# Side-chain swaps in a minibinder for Elongin-B

Target, Elongin-B: MDVFLMIRRHKTTIFTDAKESTTVYELKRIVEGILKRPPEDQRLFKDDQILEDSKTLGDCGFTNQTARPQAPATIGLAFRINDDVFEQLRIDSFSTPPELPDVMKPQDSGSAASEQGVQ

Starting minibinder: SREVFERWVDWVANVVSNNAIQVSPESGESFIMGIVRELRKFEGLYDREKFERFLERFKRLAREQYKRKGSISKEELKEILRKALNQ

Every structure and every effect on binding described here is a computer prediction, not a measurement.

## Around target P69, M104 and I14

Round 1 swaps S to E at binder position 30, and computed binding drops sharply. In the starting design, our first baseline, this helix 2 serine sits against target F15 and P72 and hydrogen-bonds to the backbone of target P69. With glutamate, the binder cannot be placed reliably, so there are no new contacts to examine. A long, charged side chain probably does not fit here.

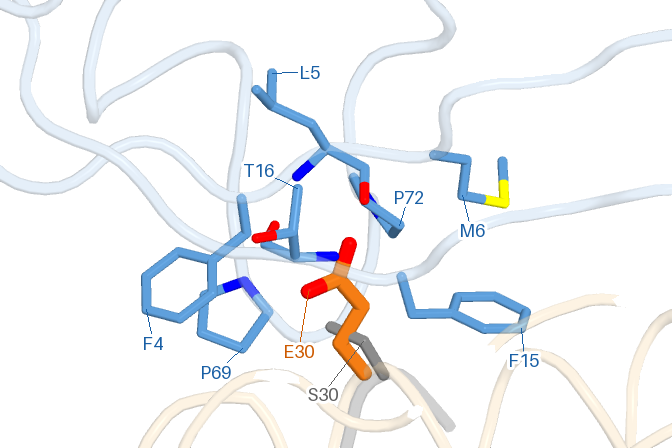
S to E at binder position 30, with the old side chain gray, the new one orange, and target residues including F15, P69 and P72 blue. Here and below, any dashes link polar atoms that lie close in one sampled model; the text goes by what most predictions agree on, which may be fewer bonds.

Round 2 tries S to A at position 30, which ranks lower. Alanine still touches target F15 and P72 and keeps the main-chain hydrogen bond with P69, but it has no hydroxyl for the side-chain bond. That missing bond is the likely cost.

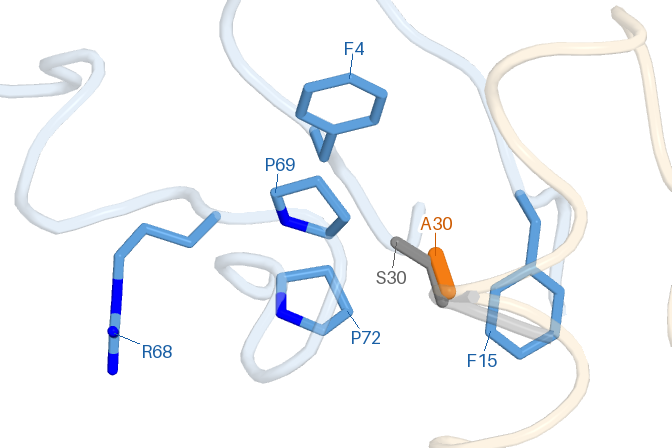
S to A at binder position 30, near target F15, P69 and P72.

In round 3, F to K at position 54 brings a predicted loss. The helix 3 phenylalanine rests on target M104, whereas lysine finds no lasting partner. Binder L45, D47 and K50 also lose their packing against target P97, P106 and M104, respectively. The methionine seems to need hydrophobic surroundings, which a charged group supplies poorly.

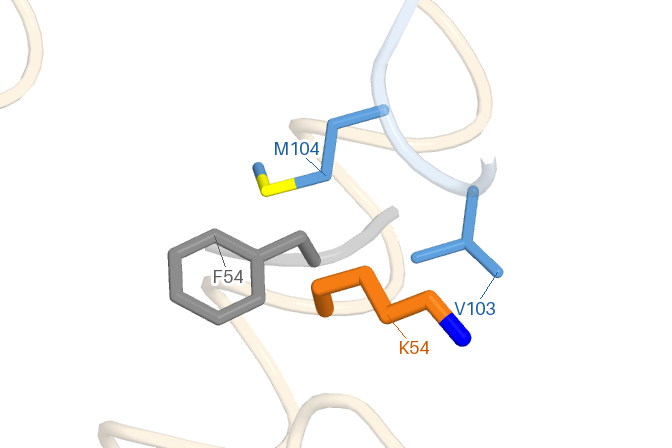
F to K at binder position 54, beside target V103 and M104.

Round 4, I to G at position 21, is far inferior by the score. The isoleucine's backbone pairs with target T13 and F15 while its side chain covers target I14 and I34. The glycine variant yields no trustworthy arrangement of the complex. Glycine removes the hydrophobic cover and may also make the strand too flexible to pair well. The starting design remains the baseline.

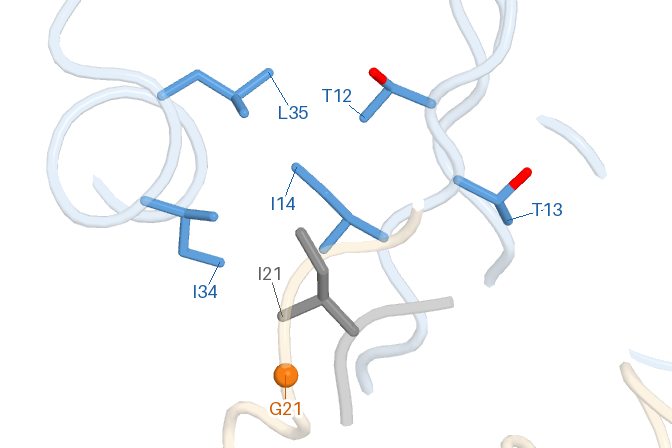
I to G at binder position 21, with target T13, I14 and I34.

## The helices and their partners

Round 5 swaps V to E at position 15, for a large predicted gain. From helix 1, valine only touches target F94. Glutamate keeps that contact, forms a salt bridge with target K11 and hydrogen-bonds to the side chain and backbone of target S95. Nearby, binder W11 and E38 add contacts with target F94, and binder K41 bonds to target S93, although binder L45 leaves target P97. A longer, polar side chain apparently reaches partners that valine cannot. This design becomes the baseline.

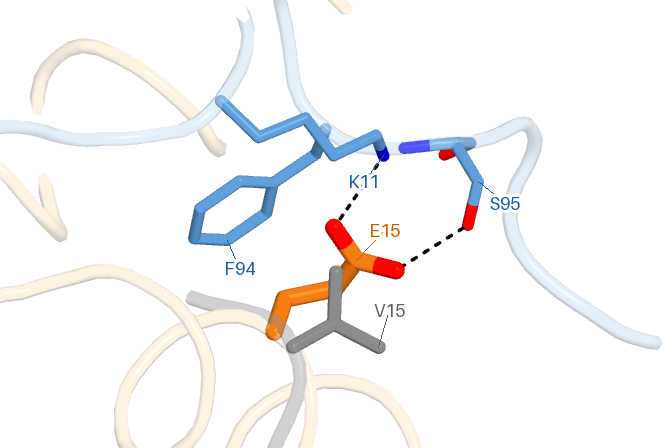
V to E at binder position 15, with target K11, F94 and S95.

With S to T at position 30, round 6 ranks far lower. Threonine lies against target F15 and P72, but serine's hydrogen bonds to target P69 disappear, as do those from binder E38 and K41 to target F94 and S93. Since the hydroxyl is still present, the extra methyl group probably disturbs a close fit.

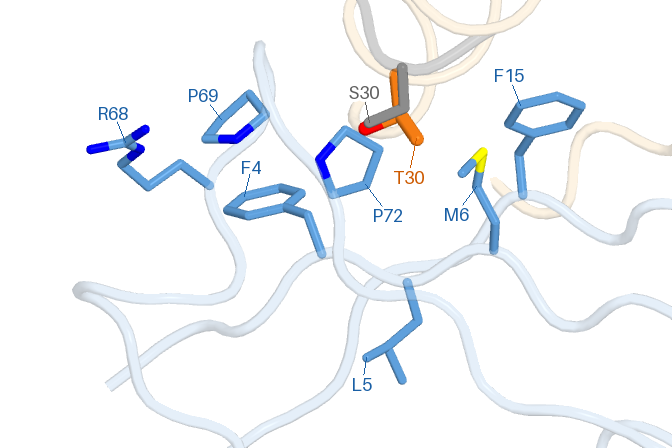
S to T at binder position 30, among target F15, P69 and P72.

Round 7 makes the swap L to G at position 39, and computed binding falls steeply. Leucine touches target F94, and glycine has no stable contact. Binder E38 also loses its hydrogen bond to that phenylalanine, and binder F42 its packing there. Glycine may both leave a cavity and loosen helix 2, which carries these residues.

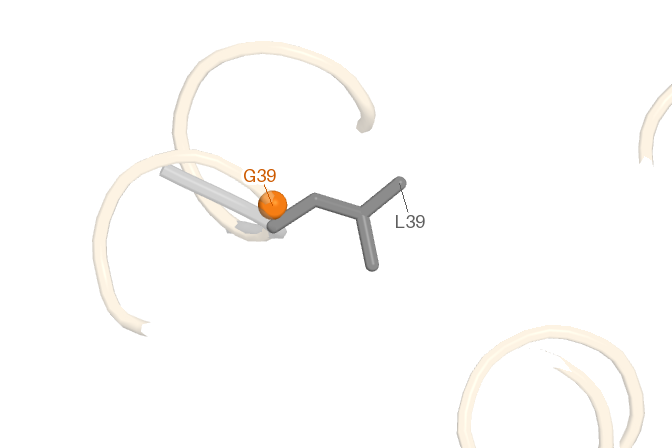
L to G at binder position 39, with the old binder overlaid on the new pose and no target residue near enough to draw.

In round 8, F to Y at position 54 causes a large predicted loss. Tyrosine fails to hold the contact with target M104. Binder W8 shifts from target P101 to P97, and binder W11 and E15 each lose a hydrogen bond to target S95, while binder S27 gains contacts. Together with the lysine result, this suggests that the site tolerates polar groups poorly, even on an aromatic ring. The baseline keeps F54.

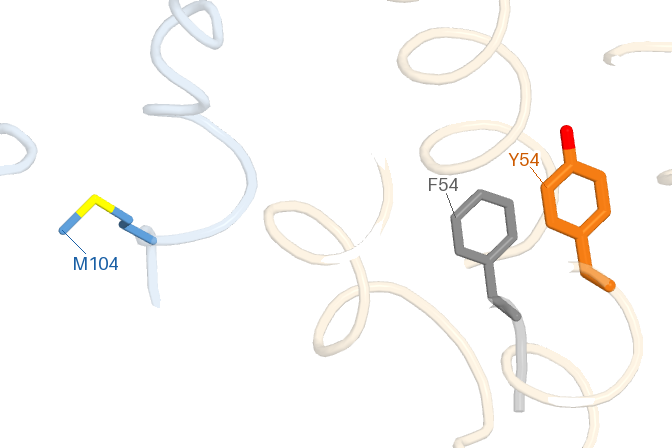
F to Y at binder position 54, next to target M104.

## The target's strand and extended tail

Round 9 swaps S to V at position 27, and computed binding goes up. This loop serine touches only target F15, while valine spans target F15, T16 and D17. Its branched, nonpolar side chain plausibly covers more of the strand's surface. V27 joins E15 in the baseline.

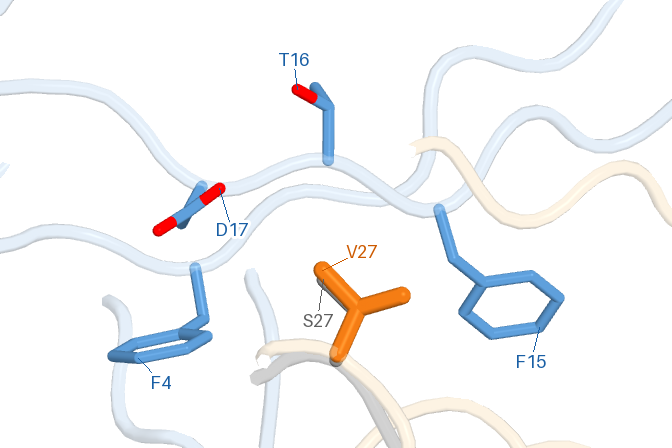
S to V at binder position 27, along target F15, T16 and D17.

Round 10, F to E at position 5, leaves the ranking about level. Phenylalanine only grazes target P101, and glutamate settles against it, as does binder L85. Meanwhile binder F51 loses target M104. These shifts may offset one another, and the swap is not kept.

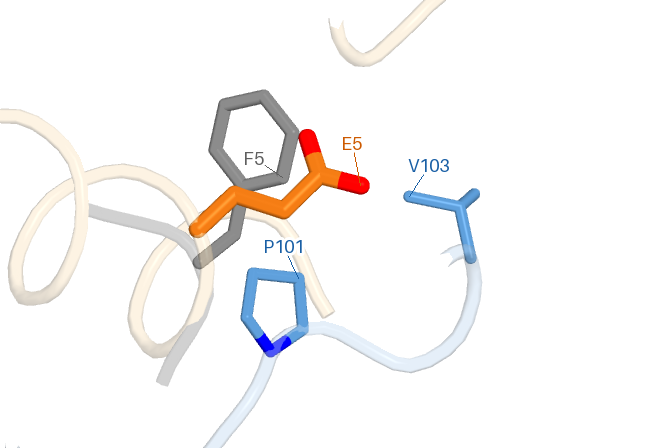
F to E at binder position 5, near target P101 and V103.

Swapping Y to D at position 46 makes round 11 far inferior by the score. The tyrosine lies across target L100 and M104, and aspartate holds neither. More distant packing also goes, including binder V23 on target F15 and binder F42 on target F94. A short, charged side chain appears unable to replace a broad ring on this hydrophobic patch.

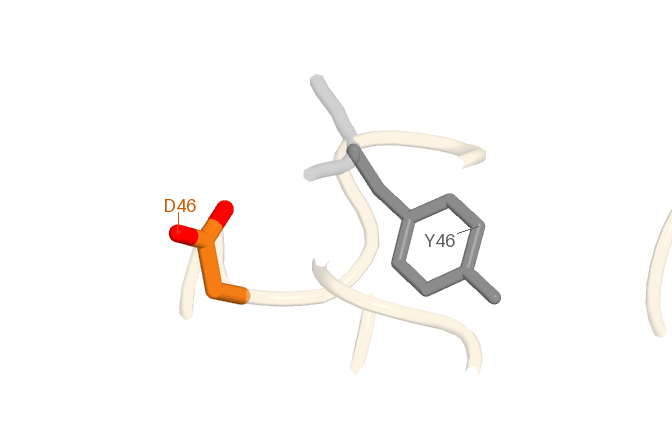
Y to D at binder position 46, with the old binder superposed on the new pose and no target residue within drawing range.

Round 12 tries E to T at position 15, and the predicted loss is large. Threonine retains the contact with target F94 but gives up the salt bridge to K11 and the hydrogen bonding to S95. Binder K41 also loses its bond to target S93. Threonine is polar but shaped like valine, so it is probably too short.

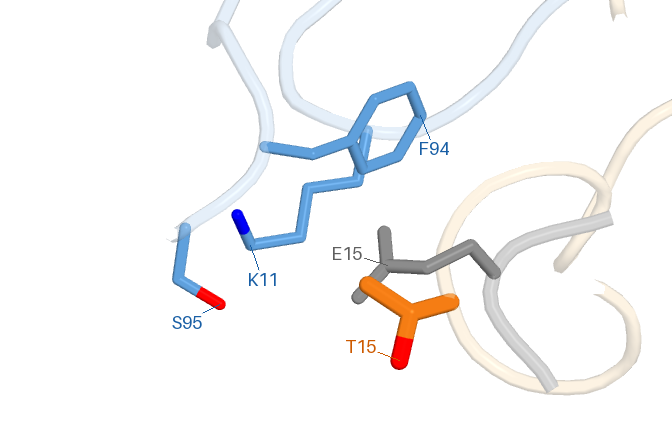
E to T at binder position 15, facing target K11, F94 and S95.

In round 13, A to F at position 20 ranks higher. Alanine, on the binder's strand, reaches only target F15. Phenylalanine also meets target T13 and F94, and likely fills space between the target's strand and tail. The baseline now carries E15, F20 and V27.

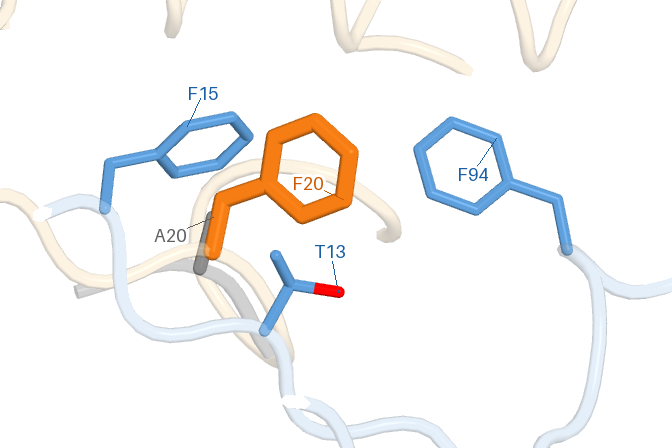
A to F at binder position 20, with target T13, F15 and F94.

Round 14 swaps E to Q at position 15, with computed binding essentially unchanged. Glutamine loses the salt bridge to target K11 but preserves the packing on F94 and the hydrogen bonds to S95, and binder R37 picks up target M6. Set beside valine and threonine, this suggests that reach and hydrogen bonding matter more here than charge. The baseline retains E15.

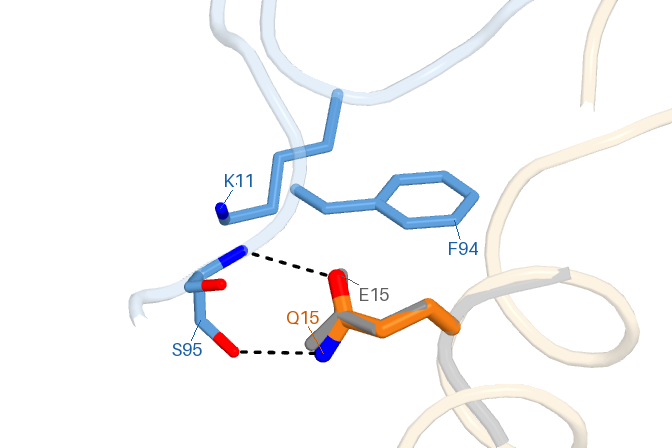
E to Q at binder position 15, beside target K11, F94 and S95.

## Around target M6, T13, D17 and the tail

Round 15, R to E at position 37, ranks about the same. Arginine only brushes target M6 and P72, and glutamate makes no persistent contact. With so little interaction to disturb, even reversing the charge seems to matter little. The swap is set aside.

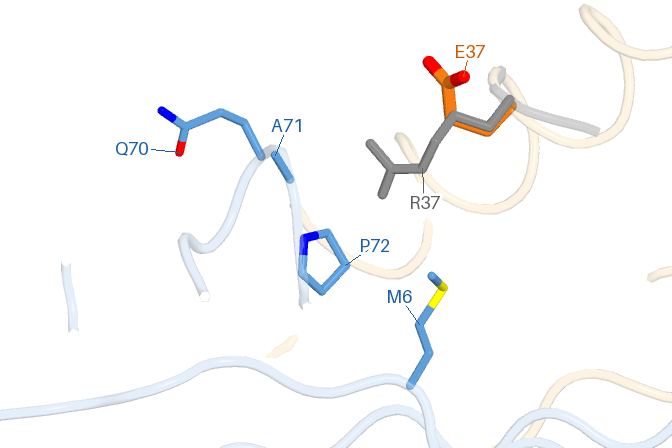
R to E at binder position 37, near target M6 and P72.

With N to Y at position 19, computed binding goes down in round 16. Asparagine, at the end of helix 1, touches target K11 and shares a backbone hydrogen bond with target T13. Tyrosine trades these for packing on target T13 and F15. Its bulk may disturb the start of the strand pairing by more than the new packing repays.

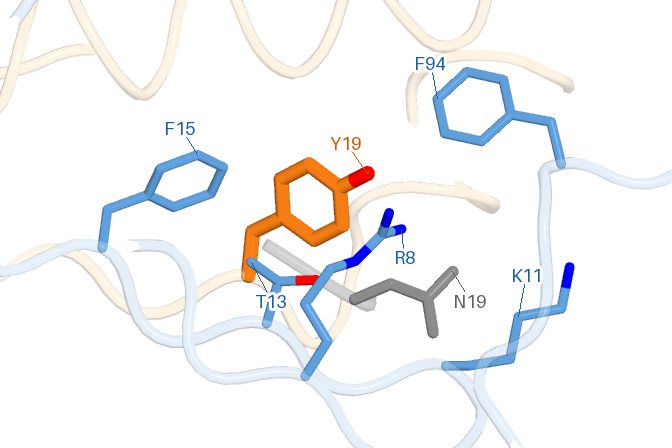
N to Y at binder position 19, with target K11, T13 and F15.

Round 17 swaps E to G at position 26 and shows no clear predicted gain or loss. Glutamate has only glancing contact with target F4 and D17, and glycine with F4 alone. This loop side chain appears dispensable, though the baseline stays as it is.

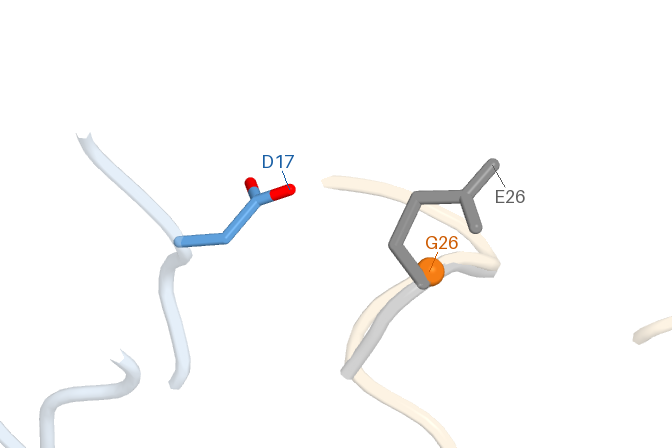
E to G at binder position 26, near target D17.

In round 18, V to F at position 4 is comparable by the score. Both side chains lean on target E99. The backbone of binder S1 gains a hydrogen bond to target D102, while binder E15 loses one to the backbone of target S95. The larger ring finds no additional partner and is not carried forward.

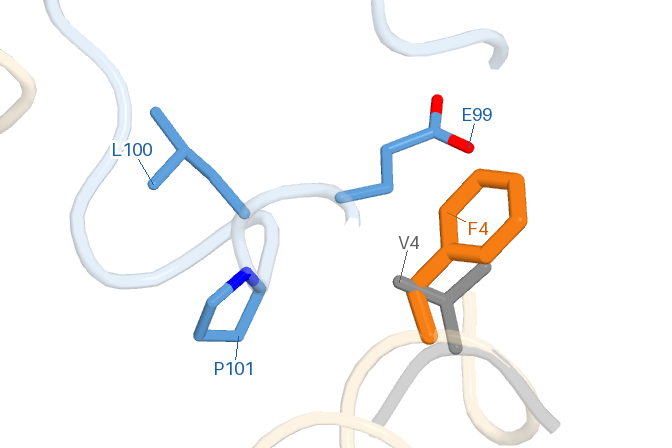
V to F at binder position 4, alongside target E99, L100 and P101.

Round 19, V to T at position 16, hardly moves computed binding. Valine's contact with target F94 becomes marginal with threonine, while binder W8, E15 and R37 gain packing on target L100, S95 and M6, respectively. The similar shape may explain the tolerance. The baseline keeps valine.

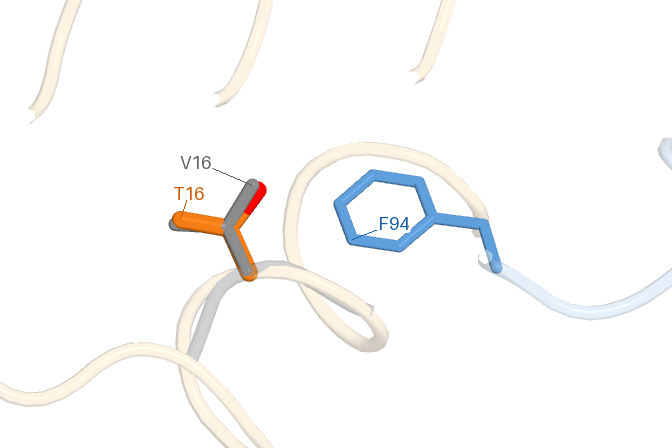
V to T at binder position 16, next to target F94.

## The whole interface

The best design combines V to E at position 15, A to F at position 20 and S to V at position 27. It ranks far higher than the start, and its interface is predicted with confidence.

Final sequence: SREVFERWVDWVANEVSNNFIQVSPEVGESFIMGIVRELRKFEGLYDREKFERFLERFKRLAREQYKRKGSISKEELKEILRKALNQ

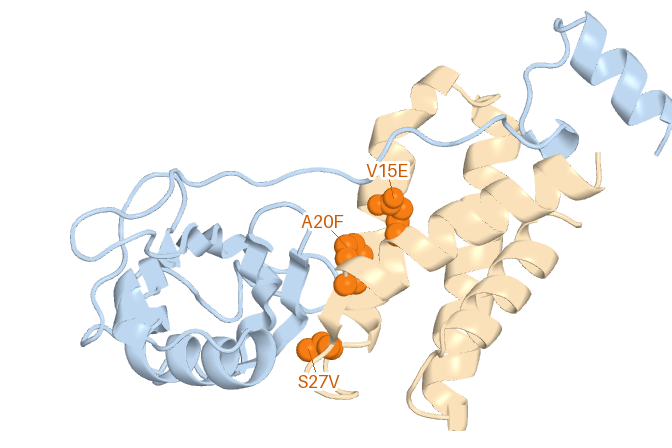
The final complex, with Elongin-B pale blue, the binder pale orange and the side chains that differ from the start as orange spheres.

Along the target strand from T13 to D17, the predictions favor backbone pairing supported by hydrophobic side chains. Binder N19 and I21 hydrogen-bond to that strand, I21 covers target I14 and I34, and valine at position 27 extends the packing. An aromatic ring at position 20 links the strand to target F94. Beside target P69, position 30 does best with serine, which is small and can donate a hydrogen bond.

Along the target's tail, they favor a long polar residue, E or Q, at position 15 to reach target S95, leucine at position 39 by target F94, and the rings of binder Y46 and F54 around target M104. Binder positions 4, 5, 16, 26 and 37 are largely indifferent to the swaps tried. The predictions argue against glycine at binder position 21 or 39, a side chain larger than serine at 30, a short branched one at 15, tyrosine at 19, aspartate at 46, and a charge or hydroxyl at 54.